User: The HicB-like antitoxin domain-containing protein from Ligilactobacillus presents a strand with backbone groups to satisfy, surrounded by aromatic side chains to cover. How can an antibody Fv do both?

Target: MEETFVAYPIVITPEKNNEYYQYLVFLPDFGTYCQANSIIEALRVAVKFIRDYALTNELPPMKLELPHSIGEQLVTFVNLEMSN

Starting Fv: VH: QVQLVQSGAEVKKPGASVKVSCKASGYTFTDYAINWMRQAPGQGLEWMGWIRPDSGETTYADKFQGRVTFTLDTSISTAYMELSRLRSDDTAVYYCARYLSETLGFFFGKWGQGTLVTVSS VL: DVVMTQSPLSLPVTLGQPASISCRSSQSDLPSYIMVPSHWYLQKPGQSPQLLIYLTSKRLWGVPDRFSGSGSGTDFTLKISRVEAEDVGVYYCMQLLQFISTFGQGTKLEIK

Predicted starting complex, target first:
Amino acid sequence: MEETFVAYPIVITPEKNNEYYQYLVFLPDFGTYCQANSIIEALRVAVKFIRDYALTNELPPMKLELPHSIGEQLVTFVNLEMSN
Amino acid sequence: QVQLVQSGAEVKKPGASVKVSCKASGYTFTDYAINWMRQAPGQGLEWMGWIRPDSGETTYADKFQGRVTFTLDTSISTAYMELSRLRSDDTAVYYCARYLSETLGFFFGKWGQGTLVTVSS
Amino acid sequence: DVVMTQSPLSLPVTLGQPASISCRSSQSDLPSYIMVPSHWYLQKPGQSPQLLIYLTSKRLWGVPDRFSGSGSGTDFTLKISRVEAEDVGVYYCMQLLQFISTFGQGTKLEIK
Repeated sequence: MEETFVAYPIVITPEKNNEYYQYLVFLPDFGTYCQANSIIEALRVAVKFIRDYALTNELPPMKLELPHSIGEQLVTFVNLEMSN
Repeated sequence: QVQLVQSGAEVKKPGASVKVSCKASGYTFTDYAINWMRQAPGQGLEWMGWIRPDSGETTYADKFQGRVTFTLDTSISTAYMELSRLRSDDTAVYYCARYLSETLGFFFGKWGQGTLVTVSS
Repeated sequence: DVVMTQSPLSLPVTLGQPASISCRSSQSDLPSYIMVPSHWYLQKPGQSPQLLIYLTSKRLWGVPDRFSGSGSGTDFTLKISRVEAEDVGVYYCMQLLQFISTFGQGTKLEIK
């Protein structure tokens, strides 16, 4: 049986006064941050991070629970297809 | 309102073990990882690892792997750090800490008062 | 292993004068989409560390606005626009990457 999709929560925080990026992207299951300049880019870089991580690491267990948002945060799942 | 209260100072001989407690209050204990740090006299802060109260999952810094054990008693909202085979260079103040928020990122917003552990022959 | 290097390690300052502390991460070969913010703590004499600045530039509620943080990539700075007596203590930068927390060596700020 082939697993085709995984999902992980991400937390996107607007960075209104930052000169270098407009969004901070936190991946709690990976203990890692990414940066982005749009919501669409935030989703894309989160997926890219997880794919790159999976090249050399076992993916963490999926808990399928969204953390509670605070303030202006957007909390969502990113989904990605894992071949084989 | 959020508090982390640690056990009192300890004096130990080399080769012994020490178990430091960290009692949490003012929040739902299972919602936040507990991190452990230490600070030798006149030295900087050193991260030792963390434990998740909801699952018991732990991560230990490489330096302490094999000598440190984190445990919990969730019925009294308390975390424990046990360090074994103590050496004189384990003399330090040991801190527990919690992240400020599980969603803003992982940085320490609340710290215990510290526990001095003295290891002397 | 990531190493955080602070400069200076000792910082005597005259009351009312500015102070600046730098922090440099040894991690230099990260993809451009990875962000590793720096966080800043103050440990006043005889006290536990306390958070001042998180996510590089955000002041914790209640921290005076004379404190500011900045930086990107591997270089981060904490500035105090006018040092007061209550600012005495040791300042630590910290980063987290893949659950591993790493502190700088500390910068001892003293009033000369």

Expert: Here, VL CDR1 and CDR3 form backbone hydrogen bonds with target Gly31, Tyr33 and Gln35, while VH CDR3 covers target Phe26 and Pro67. Numbering is sequential along each chain. All structures and binding outcomes are computed, not measured. Each mutant is compared with the template, the best design so far.

User: VH Glu102→Ile with VL Met35→Tyr would impair recognition of the target. True?

Expert: Not true; predicted recognition stays steady. VL Tyr35 keeps the backbone bond to target Tyr33, adds a hydrogen bond to target Tyr21, and trades packing on target Gln35 for Tyr33. VH Ile102 only grazes the target. The template is unchanged.

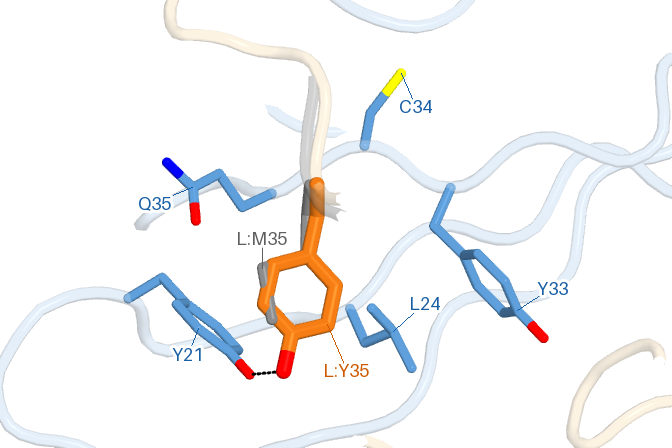
VL Met35→Tyr is shown with target Tyr21, Leu24 and Tyr33, with the old side chain gray, the new orange and the target blue. Only one of the repeated predictions is pictured each time, with dashes for its possible hydrogen bonds; the text goes by what most predictions agree on, which may be fewer bonds.

User: Will VH Thr103→Phe with VL Met35→Ile let the binder engage more strongly?

Expert: No, about as strongly in the prediction. VH Phe103 still meets target Pro67 but gives up target Val11 and the hydrogen bonds to target Gln73. VL Ile35 retains methionine's partners and adds packing against target Tyr33. The effects might offset each other, and neither mutation is kept.

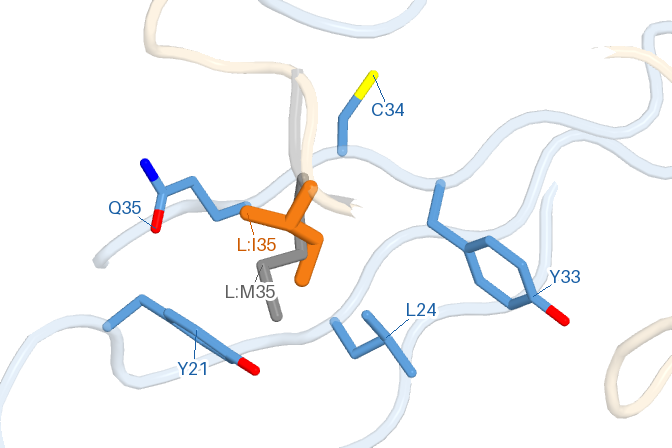
VL Met35→Ile is shown among target Tyr21, Leu24, Tyr33, Cys34 and Gln35.

User: Can VL Met35→Val be regarded as beneficial for engagement?

Expert: Yes, it is predicted to be beneficial, and it enters the template. Valine preserves the backbone bond and still lies against target Tyr21, Cys34 and Gln35, exchanging Leu24 for Tyr33. Its compactness may suit the paired backbones. Branching alone seems insufficient, since the isoleucine mutant shows no gain, although that one carries a second mutation.

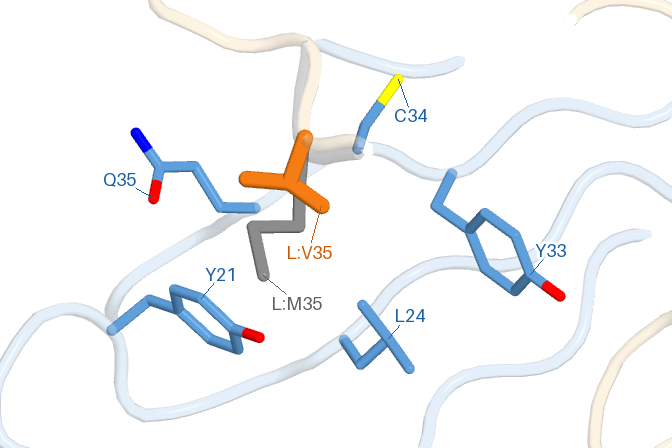
VL Met35→Val is shown beside target Tyr21, Leu24, Tyr33, Cys34 and Gln35.

User: VH Gly105→Ser with VL Phe99→Tyr would impair recognition. True?

Expert: True, modelled recognition is impaired, so both are dropped. Where glycine hardly reaches, VH Ser105 presses on target Phe26 and Tyr33 and hydrogen-bonds to the latter. VL Tyr99 and VH Thr103 gain bonds to the backbone of target Pro28 and His68, respectively. However, VH Phe106 loses its backbone bond to target Tyr33. The VH loop may be displaced, but neither mutation can be blamed alone.

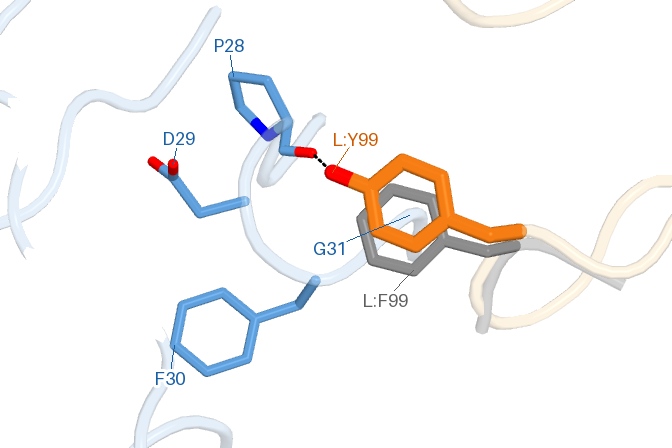
VL Phe99→Tyr is shown with target Pro28, Asp29, Phe30 and Gly31.

User: Will VH Glu102→Lys let the binder engage more strongly?

Expert: Yes, more strongly by prediction, and lysine is carried forward. Both side chains merely brush target Phe26. VL Gln98 gains contact with target Tyr53, but does so in the neutral Ile102 mutant too, so the contacts leave the gain unexplained. The charge reversal may suit a target that is acidic overall.

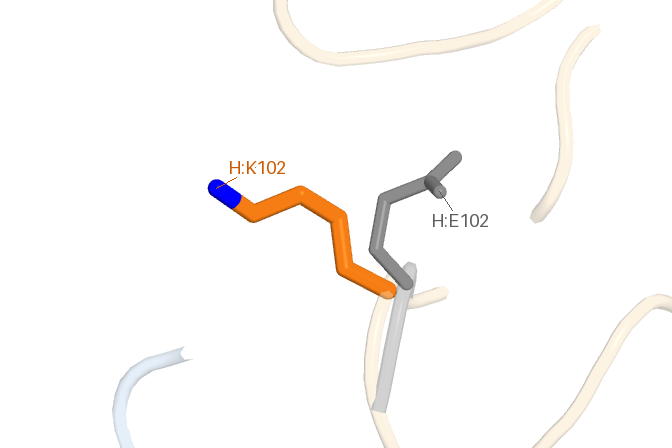
VH Glu102→Lys is shown with no target residue close enough to draw.

User: Can VH Phe106→Pro be regarded as beneficial?

Expert: Yes, the computed effect is beneficial, and proline joins the template. Phenylalanine covers target Phe26, Pro28 and Gly31, whereas proline rests against the rings of target Phe26 and Tyr33. The backbone bond to target Tyr33 passes to VH Leu104. VH Asp54 gains a salt bridge with target Lys63, while VL Leu96 eases off target Gly31. Proline may stiffen the loop in a suitable shape.

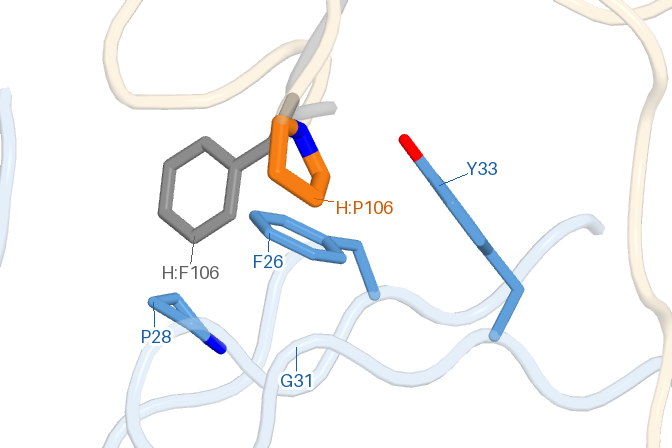
VH Phe106→Pro is shown with target Phe26, Pro28, Gly31 and Tyr33.

User: VL Leu97→Ser with VL Phe99→Val would impair recognition. True?

Expert: True, recognition is expected to suffer, and the template stands. VL Phe99 spans target Asp29, Phe30 and Gly31, while VL Leu97 skims the surface; neither replacement holds a contact. Between them, VL Gln98 loses its backbone bond to target Gly31 and its packing with target Tyr53. The missing ring is the likelier cause, though it is not isolated.

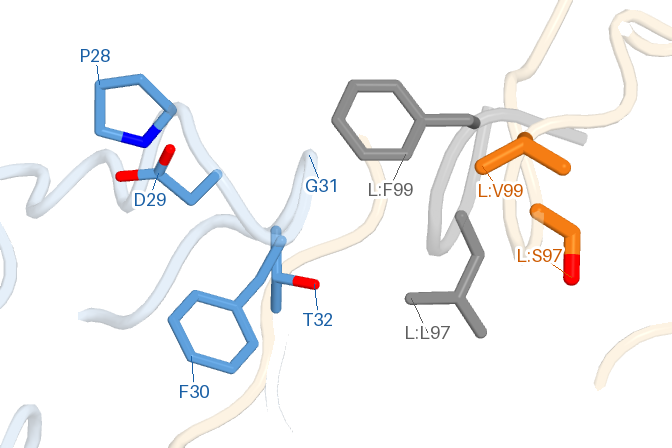
VL Phe99→Val and Leu97→Ser are shown along target Pro28 through Thr32.

User: Will VH Ser101→Ala with VL Leu96→Ser strengthen engagement?

Expert: Yes, predicted engagement is stronger, and both are kept. Before and after, VH residue 101 lightly touches target Ile70, as VL residue 96 does target Gly31. The contacts do not explain the improvement, and the credit belongs to the pair.

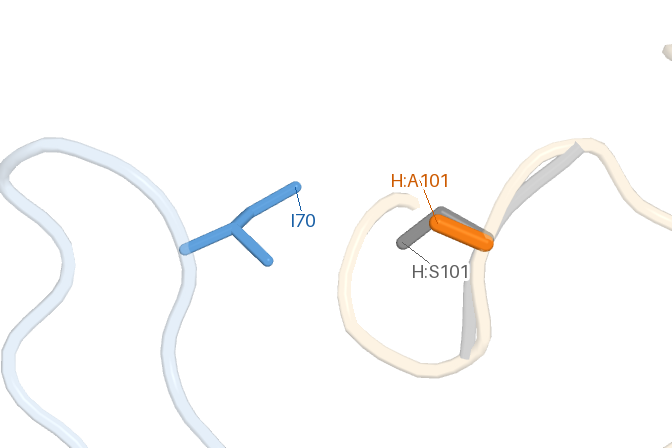
VH Ser101→Ala is shown near target Ile70.

User: Can VL Ile34→Val be regarded as beneficial?

Expert: No, it is inconsequential in the prediction, so isoleucine stays. Both residues lean on Phe49 in the target's helix, suggesting that this hydrophobic contact does not need isoleucine's extra carbon.

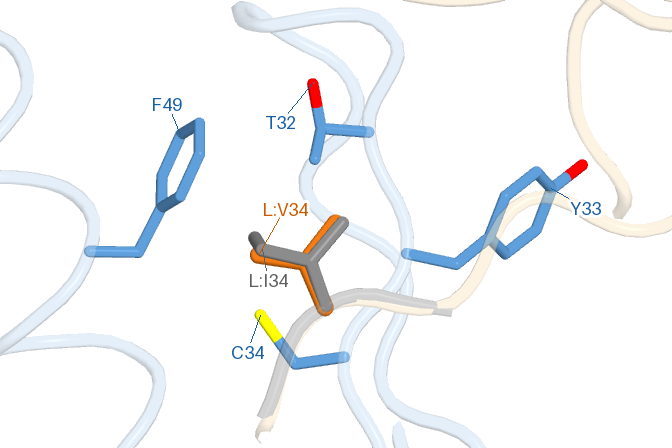
VL Ile34→Val is shown with target Thr32, Tyr33, Cys34 and Phe49.

User: VL Ser32→Asp would impair recognition. True?

Expert: Not true; computed recognition holds steady, and serine remains. This position bonds to target Gln35 through its own backbone, which aspartate can do despite the added charge.

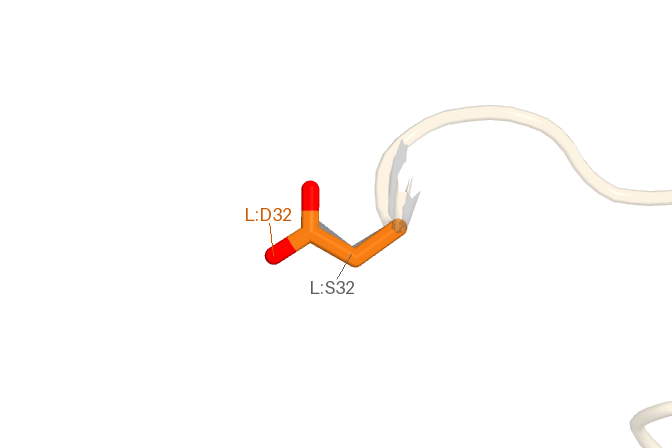
VL Ser32→Asp is shown with no target residue within drawing range.

User: Will VH Arg52→Lys let the binder engage more strongly?

Expert: No, about as strongly as modelled for arginine, which stays. Arginine places a positive charge near target Lys63, while lysine has no lasting contact. Removing that close approach brings no gain, so any repulsion is probably mild.

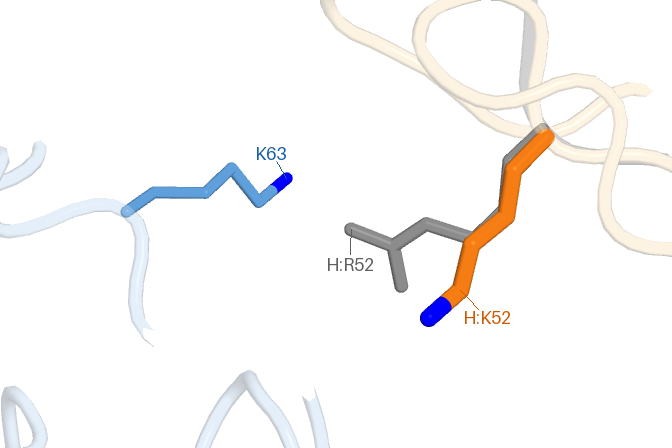
VH Arg52→Lys is shown near target Lys63.

User: Can VH Gly105→Val be regarded as beneficial?

Expert: No, it is predicted to be detrimental, and glycine is retained. Valine makes firmer contact with target Phe26, but VH Thr103 loses target Val11 and its hydrogen bonds to target Gln73. As in the serine mutant, a side chain here comes with lost bonds nearby, suggesting that the loop needs glycine's small size or backbone freedom.

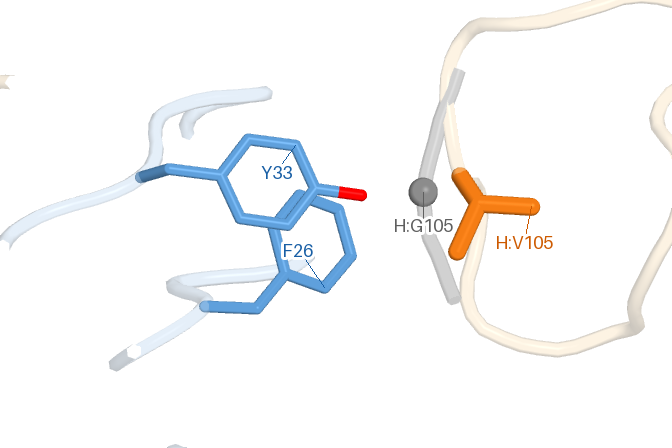
VH Gly105→Val is shown beside target Phe26 and Tyr33.

User: VL Ser32→Tyr would impair recognition. True?

Expert: Not true; expected recognition is about level, and the template stands. The backbone bond to target Gln35 persists and the ring finds no partner. Together with aspartate, this suggests that the side chain matters little.

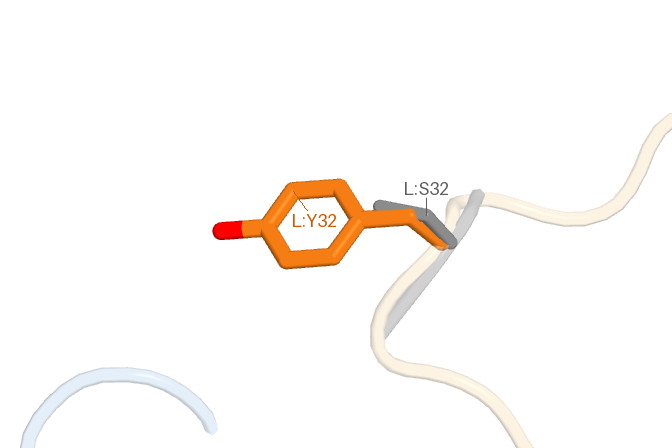
VL Ser32→Tyr is shown with no target residue near enough to include.

User: Will VH Tyr32→Phe strengthen engagement?

Expert: No, modelled engagement is about as strong, so tyrosine stays. Neither residue at this CDR1 position contacts the target consistently, so removing the hydroxyl appears to cost nothing.

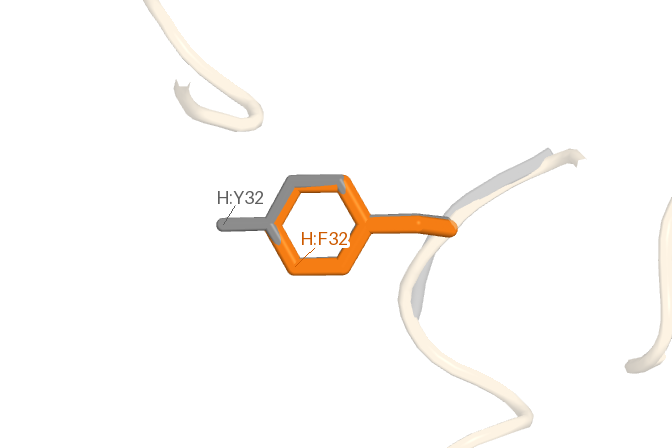
VH Tyr32→Phe is shown without target residues, none being close enough.

User: Can VL Pro37→Phe be regarded as beneficial?

Expert: No, its predicted effect is inconsequential, and proline stays. Phenylalanine keeps the contact with target Tyr33 and reaches target Leu24, but VL Leu55 loses that same leucine, so one contact seems to replace another. VH Arg52 also parts from target Lys63.

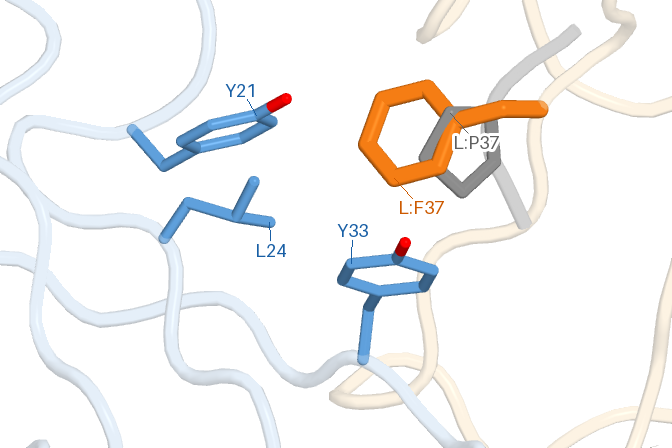
VL Pro37→Phe is shown with target Tyr21, Leu24 and Tyr33.

User: VL Pro37→Trp would impair recognition. True?

Expert: True, predicted recognition is severely impaired, and the mutation is discarded. Tryptophan extends beyond target Tyr33 to Tyr21 and Leu24. VL Ile34 gains target Thr32, while VL Gln98 loses target Tyr53. These shifts hardly explain so large a drop. Since phenylalanine is tolerated, the bulkier indole may exceed the available room.

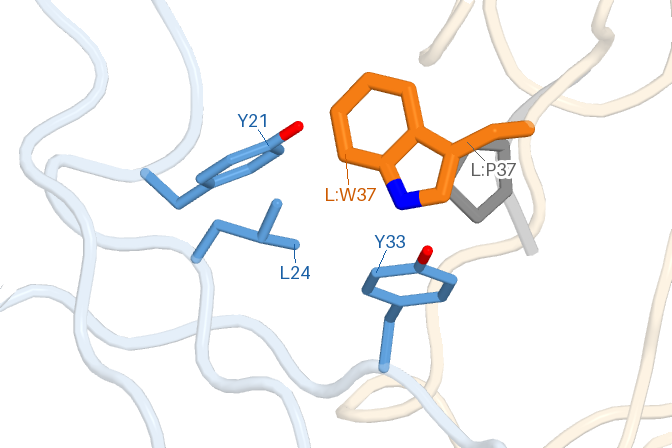
VL Pro37→Trp is shown with target Tyr21, Leu24 and Tyr33.

User: Which design ranks highest?

Expert: The template carrying VH Ser101→Ala, Glu102→Lys and Phe106→Pro with VL Met35→Val and Leu96→Ser. Its predicted binding is far better than the start's, and its interface is modelled with confidence.

Sequence: VH: QVQLVQSGAEVKKPGASVKVSCKASGYTFTDYAINWMRQAPGQGLEWMGWIRPDSGETTYADKFQGRVTFTLDTSISTAYMELSRLRSDDTAVYYCARYLAKTLGPFFGKWGQGTLVTVSS VL: DVVMTQSPLSLPVTLGQPASISCRSSQSDLPSYIVVPSHWYLQKPGQSPQLLIYLTSKRLWGVPDRFSGSGSGTDFTLKISRVEAEDVGVYYCMQSLQFISTFGQGTKLEIK

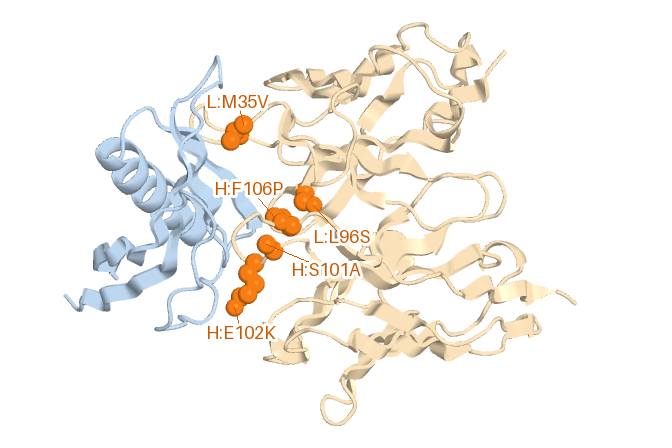
The whole complex is shown with the target pale blue, the binder pale orange and side chains that differ from the start as orange spheres.

User: What does this target want from a binder?

Expert: The predictions favor backbone pairing with its strand, joining VL Tyr33, Val35 and Gln98 to target Gln35, Tyr33 and Gly31, respectively. Around those bonds they favor compact valine at VL 35, an aliphatic residue at VL 34 against target Phe49, and probably phenylalanine at VL 99. VL Tyr33 also meets the target's helix and VL Lys58 pairs with target Glu15, though neither is varied.

In VH CDR3, they favor lysine at 102, glycine at 105 and proline at 106 against target Phe26 and Tyr33. VH Thr103 bonds to target Gln73 but may be replaceable, and VL 32, VH 32 and VH 52 tolerate the mutations tried.

They disfavor added bulk at VH 105, shrinking VL 97 and 99 together, and especially tryptophan at VL 37. On this surface, an extra contact seems worth little if it disturbs those its neighbors already make.